# Side-chain replacements in a minibinder against a cupin domain-containing protein

The target was a cupin domain-containing protein from Rhodobacterales.

Target sequence: MSRIVTIAHDNDRLSATEGPAPDLTPLEGLAVDYANLAEVRGVIVARGRVAPGAEVPAHAGPSDYLLYVLSGQGVLTLCDADGVETSRLTYAPGRLIVFPPDAQHGWINGDGDPLEWLGIDLSGL

Starting binder sequence: MRSRRRRREEERLRREIARLYRQLIRYKKKGPKSGNSPKVKRLFRRINALERRLYEEFGVYYLFH

All structures and changes in binding described here were predicted by computation, and none was measured.

## Trial 1: F64→R/H65→M

Replacing the binder's last two residues, F64→R/H65→M, greatly improved the modelled interface. F64 had only grazed the target, whereas R64 lay against target Y34 and Y65, formed a salt bridge with D121 and made a backbone hydrogen bond to Y65. Binder M65 left the histidine's place beside those tyrosines and settled among target V32, V50, V56, W107 and W117, with backbone hydrogen bonds to H105 and W107. Charge pairing and hydrophobic burial probably both helped. The pair was carried forward.

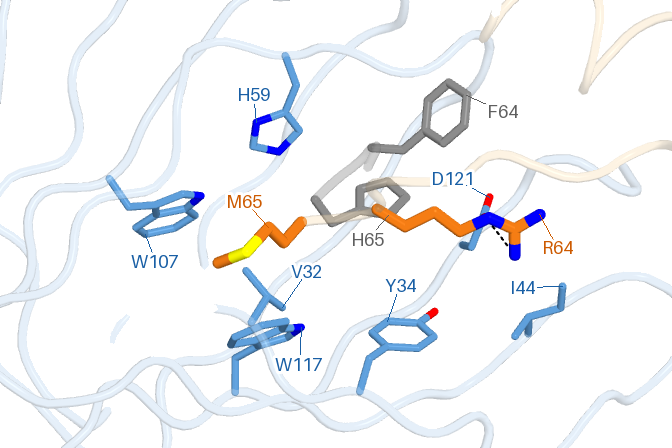
F64→R/H65→M, with old side chains in gray, new ones in orange, and target V32, Y34, I44, H59, W107, W117 and D121 in blue. In every panel, a dashed line is a polar contact in that particular model; only those that persist from model to model count as bonds in the text.

## Trial 2: L24→F/N48→G

With L24→F/N48→G, the modelled interface was essentially unchanged from the best design so far. The phenylalanine rested more fully on target P57 than the leucine had, while glycine gave up a marginal contact with target Q104. Neither difference appeared to matter much, and the replacements were not kept.

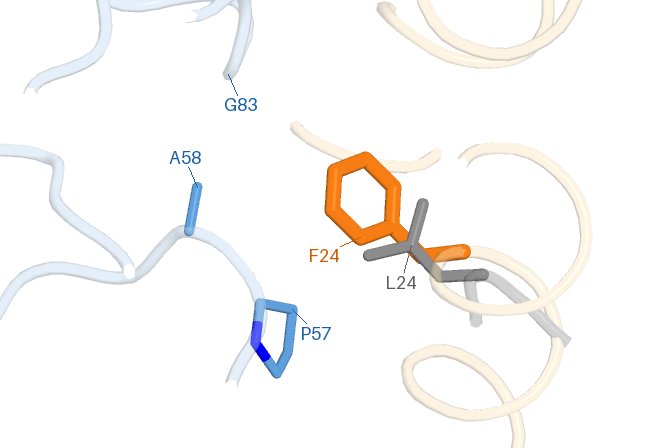
L24→F beside target P57, A58 and G83.

## Trial 3: Y55→R/R64→S

The pair Y55→R/R64→S was expected to reduce affinity sharply. Binder R55 still met target P62 but no longer reached S123. Serine at binder position 64 lost the salt bridge to target D121, the backbone hydrogen bond to Y65 and most of the packing against Y34 and Y65. Its short, neutral side chain was a likely cause, although its effect was not isolated.

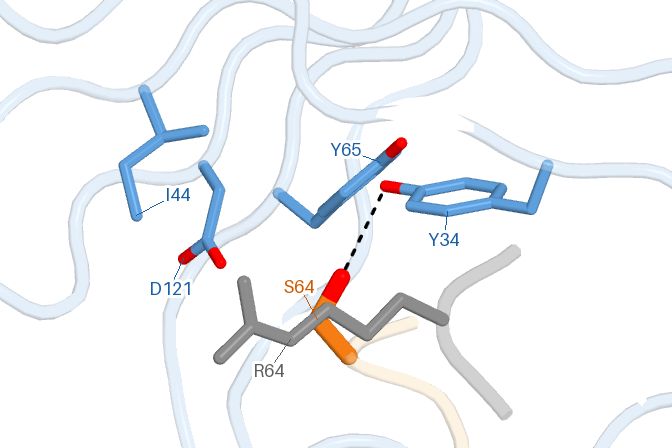
R64→S with target Y34, I44, Y65 and D121.

## Trial 4: Y21→R/Y62→W

The modelled interface deteriorated after Y21→R/Y62→W. Binder R21 stayed against target L30 but exchanged contact with P57 for a hydrogen bond to the backbone of A58. Binder W62 also retained target L30, while losing L27 and the hydrogen bond to the E28 backbone. Either tyrosine may have fitted this leucine and proline surface better than its substitute.

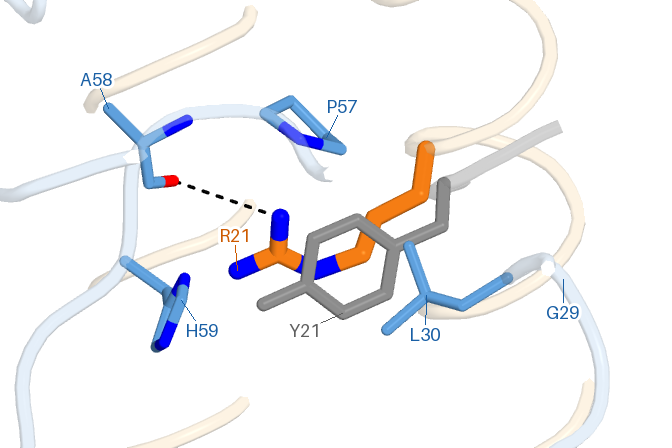
Y21→R near target G29, L30, P57, A58 and H59.

## Trial 5: R64→A/M65→L

Together, R64→A/M65→L were expected to reduce affinity. Alanine preserved contact with target Y34 and the backbone hydrogen bond to Y65, but could not pair with D121. Leucine kept the methionine's backbone hydrogen bonds and touched target H59, yet no longer reached V32 or V50. The lost charge, a shallower fit of the branched side chain, or both could explain the decline.

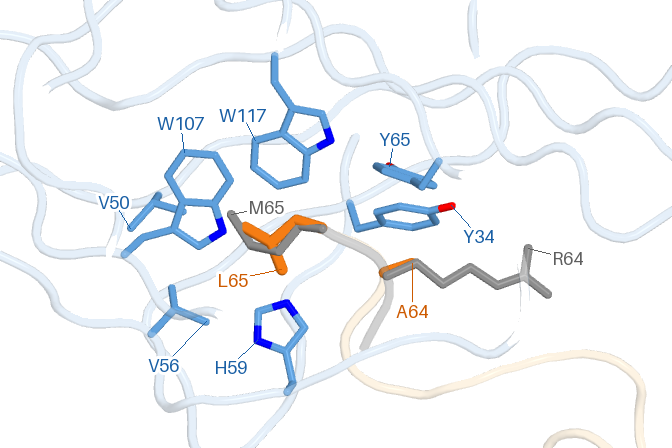
R64→A/M65→L among target Y34, V50, V56, H59, Y65, W107 and W117.

## Trial 6: R64→M

On its own, R64→M caused the modelled interface to deteriorate. Methionine maintained the packing against target Y34, Y65 and D121, kept the backbone hydrogen bond and added contact with I44. The salt bridge to D121 was gone, however, which suggested that a long side chain was not enough and that the arginine's positive charge mattered. Binder R64 was retained.

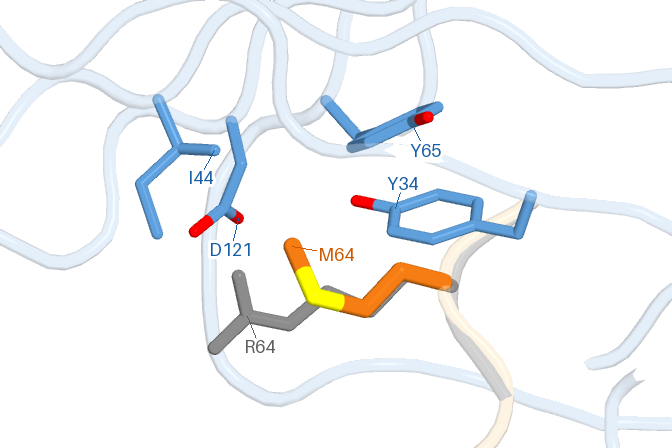
R64→M beside target Y34, I44, Y65 and D121.

## Trial 7: R22→V/K28→R

Predicted affinity stayed about level with R22→V/K28→R. Valine remained against target G29 but gave up the salt bridge to E28. Binder R28 formed a hydrogen bond to the backbone of target G83, which the lysine had only brushed. Either the salt bridge contributed little or the new bond offset its loss. Neither replacement was adopted.

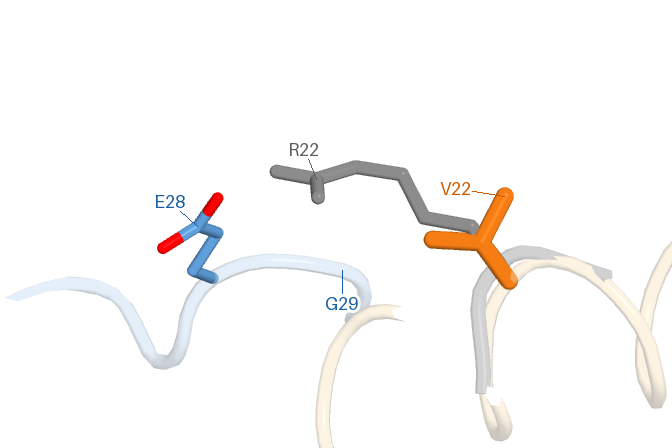
R22→V next to target E28 and G29.

## Trial 8: R52→W

The replacement R52→W left the modelled interface much as it was. It removed a salt bridge to target D102, and the tryptophan made only glancing contact with target P62. This charge pair therefore seemed dispensable, unlike the one at binder position 64. The best design so far kept R52.

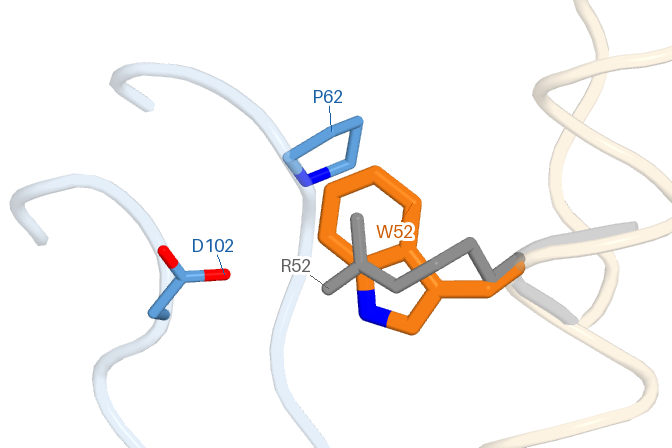
R52→W with target P62 and D102.

## Trial 9: R22→E/Y62→R

Introducing R22→E/Y62→R was expected to reduce affinity. Binder E22 lost the salt bridge to target E28 and placed a like charge nearby. Binder R62 still bonded to the backbone of target E28 but no longer lay against L27 and L30. Charge repulsion and loss of the aromatic ring were both plausible costs, and a new salt bridge between binder K28 and target E55 did not make up the difference.

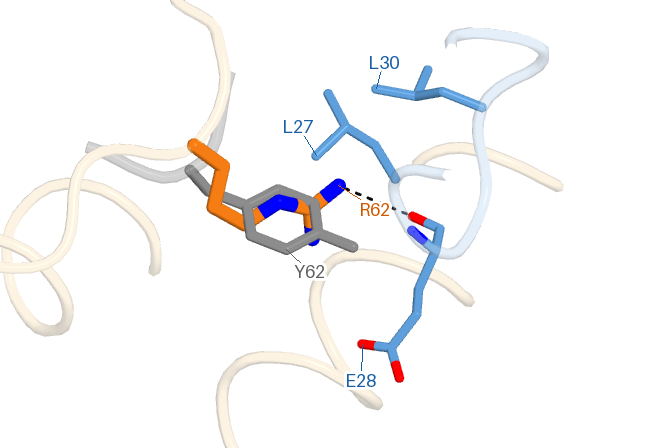
Y62→R near target L27, E28 and L30.

## Trial 10: N48→S

No appreciable change in the modelled interface followed N48→S. Serine, like asparagine, made only faint contact with target Q104. Together with the earlier glycine variant, this suggested that binder position 48 contributed little. The asparagine stayed.

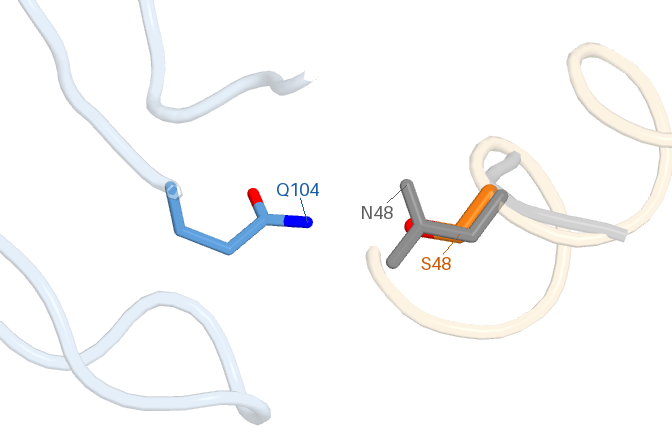
N48→S beside target Q104.

## Trial 11: Y21→R/K41→A

The modelled interface deteriorated markedly with Y21→R/K41→A. Binder R21 again held target L30 and lost P57, this time without a hydrogen bond to A58, while alanine gave up the lysine's contact with target D82. Binder Y62 also lost target L30, and binder L63 lost target V56. Both trials containing R21 disturbed that last contact, so Y21 may have helped position the binder's tail, though it was never replaced alone.

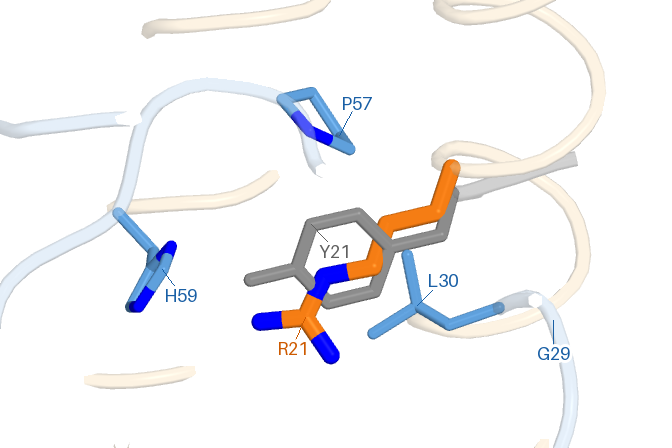
Y21→R with target G29, L30, P57 and H59.

## Trial 12: G35→R/F44→H

The pair G35→R/F44→H was expected to enhance affinity. Where glycine had made no lasting contact, binder R35 formed a salt bridge with target E55. Histidine kept a ring against target A58, D82 and G83 and added hydrogen bonds to Q104 and the backbones of A81 and G83. Its ring nitrogens probably suited this polar loop better than phenylalanine did, but the gain could not be assigned to either replacement. Both were carried forward.

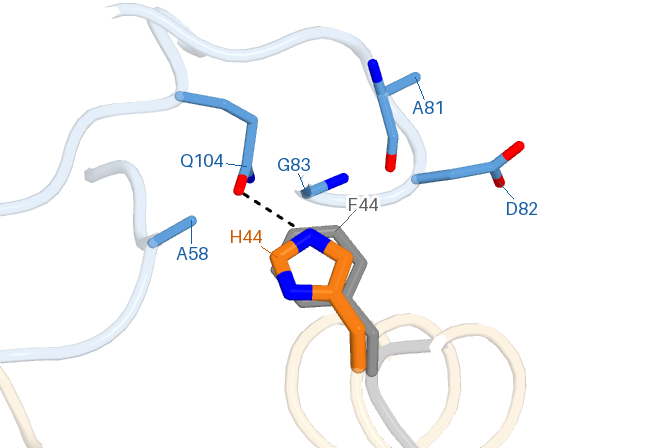
F44→H among target A58, A81, D82, G83 and Q104.

## Trial 13: Y61→R

With Y61→R, the modelled interface improved. The tyrosine had rested against target G61, P62 and D121. Arginine retained P62 and formed a salt bridge with D121, joining binder R64 at that carboxylate. R64 itself gained a hydrogen bond to target Y34 and packing against I44 and Y65. This tighter network apparently outweighed the loss of the salt bridge between binder R52 and target D102, and R61 entered the best design so far.

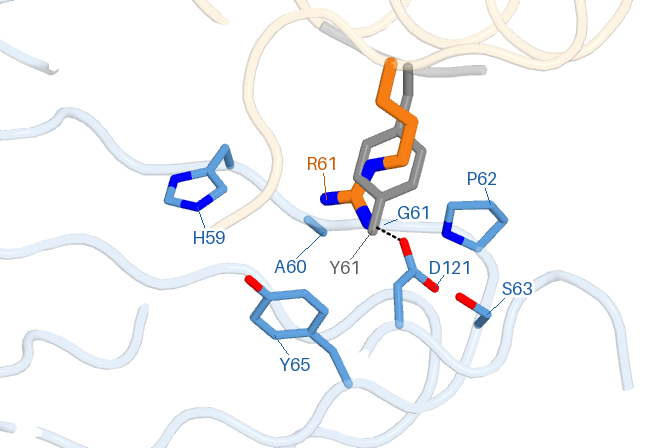
Y61→R near target H59, A60, G61, P62, S63, Y65 and D121.

## Trial 14: N36→Y/R61→N

The combination N36→Y/R61→N was expected to reduce affinity. Binder Y36 kept contact with target V84 and added a hydrogen bond to the E85 backbone. The short, neutral N61 scarcely reached target P62 or D121, and binder R64 lost its hold on target Y34. Binder R52 again paired with target D102, but the decline was consistent with the network around D121 mattering more.

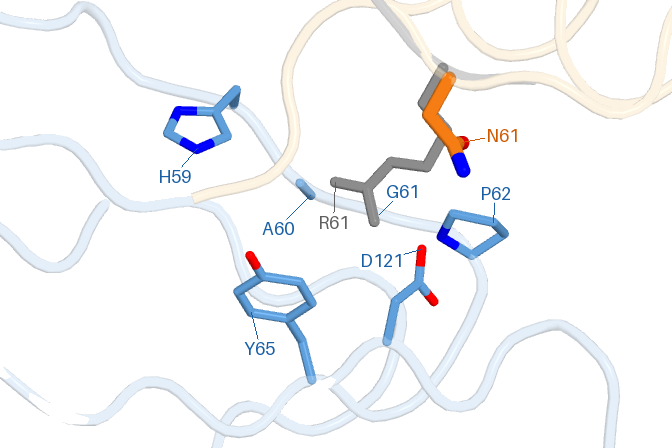
R61→N with target H59, A60, G61, P62, Y65 and D121.

## Trial 15: H44→F/L63→Y

After H44→F/L63→Y, the modelled interface deteriorated severely. Phenylalanine still nestled against the target but could not make the histidine's hydrogen bonds to A81, G83 and Q104. Binder Y63 kept target L30 and H59, lost V56 and reached L27 and Y34. Beside it, binder Y62 lost target L27 and L30, and binder R64 lost its hydrogen bond to target Y34. The bulkier residue may have crowded the tail, compounding the loss at position 44.

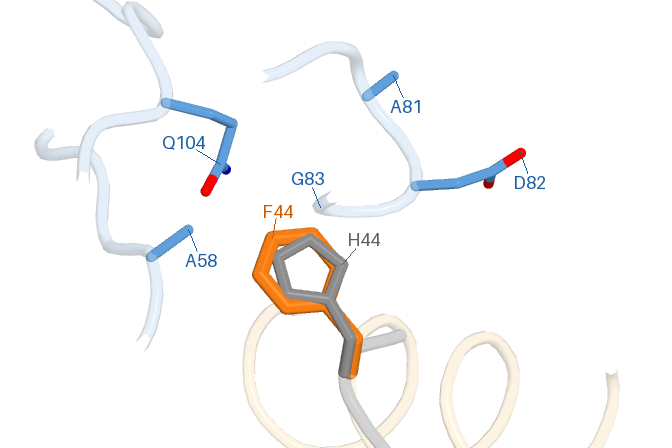
H44→F beside target A58, A81, D82, G83 and Q104.

## Trial 16: Y55→W

The single replacement Y55→W had little effect on predicted affinity. Tryptophan preserved contact with target P62 and extended to S123, while binder Y62 lost contact with target L30. The larger ring seemed to be tolerated without benefit, and Y55 was retained.

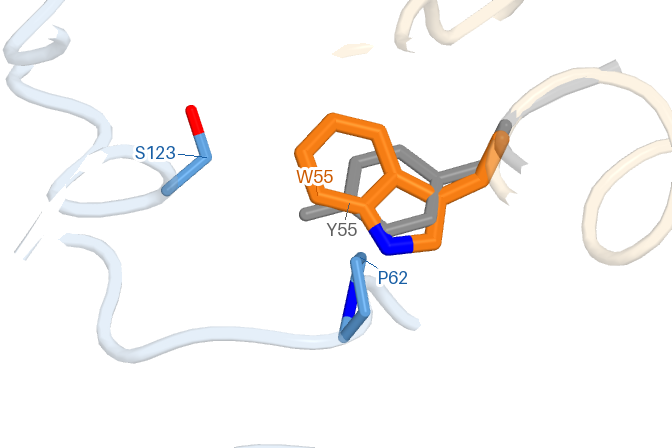
Y55→W next to target P62 and S123.

## Trial 17: Y55→V/R64→H

Combining Y55→V/R64→H was expected to reduce affinity greatly. Valine still touched target P62, but the binder shifted on the target. H64 lay against target L27, L30, H59 and A60, abandoning the arginine's site at Y34, I44, Y65 and D121. Binder H44 also lost its hydrogen bonds to the target backbone, and new polar contacts from binder N48 and R61 did not compensate. R64 may have anchored the binding orientation, although a cost from the valine could not be excluded.

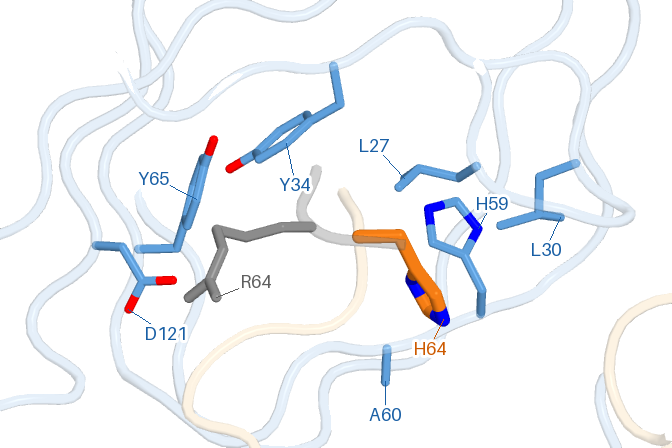
R64→H with target L27, L30, Y34, H59, A60, Y65 and D121.

## Final design: G35→R/F44→H/Y61→R/F64→R/H65→M

The best design overall came from trial 13 and included the replacements from trials 1 and 12. Its interface was predicted with confidence, and the combined changes were expected to enhance affinity greatly over the starting binder.

Final binder sequence: MRSRRRRREEERLRREIARLYRQLIRYKKKGPKSRNSPKVKRLHRRINALERRLYEEFGVRYLRM

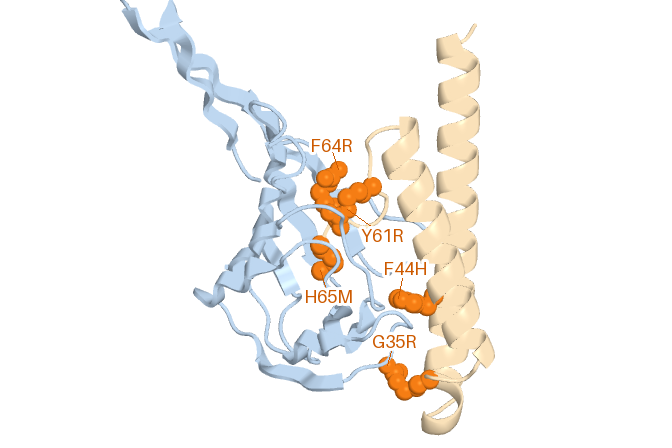
The final complex, with the target in pale blue, the binder in pale orange and the side chains that differ from the start as orange spheres.

## What the predictions favored

The predictions placed much of the interface on the binder's C-terminal tail. The clearest preferences, each supported by a single replacement, were for arginine at positions 61 and 64, both pairing with target D121. Methionine at 65 appeared to suit the target's pocket of valines and tryptophans. Tyrosines at 21 and 62 and leucine at 63 covered the nonpolar surface around target L30. Outside the tail, the favored design combined a hydrogen-bonding ring, H44, at the target's A81–G83 loop with a positive charge, R35, opposite target E55. The evidence for these other positions came only from paired replacements.

The predictions disfavored removing the charge at binder position 61 or 64. They also disfavored combinations that put arginine at 21, arginine or tryptophan at 62, or tyrosine at 63. An aromatic residue was the safer choice at 55, though its nonaromatic substitutes were tried only alongside the loss of R64. Positions 24, 48 and 52 tolerated the changes tried, so an extra contact or salt bridge was not always valuable. The predictions favored a closely fitted hydrophobic tail, hydrogen-bonded through its backbone, with positive charge directed at target D121.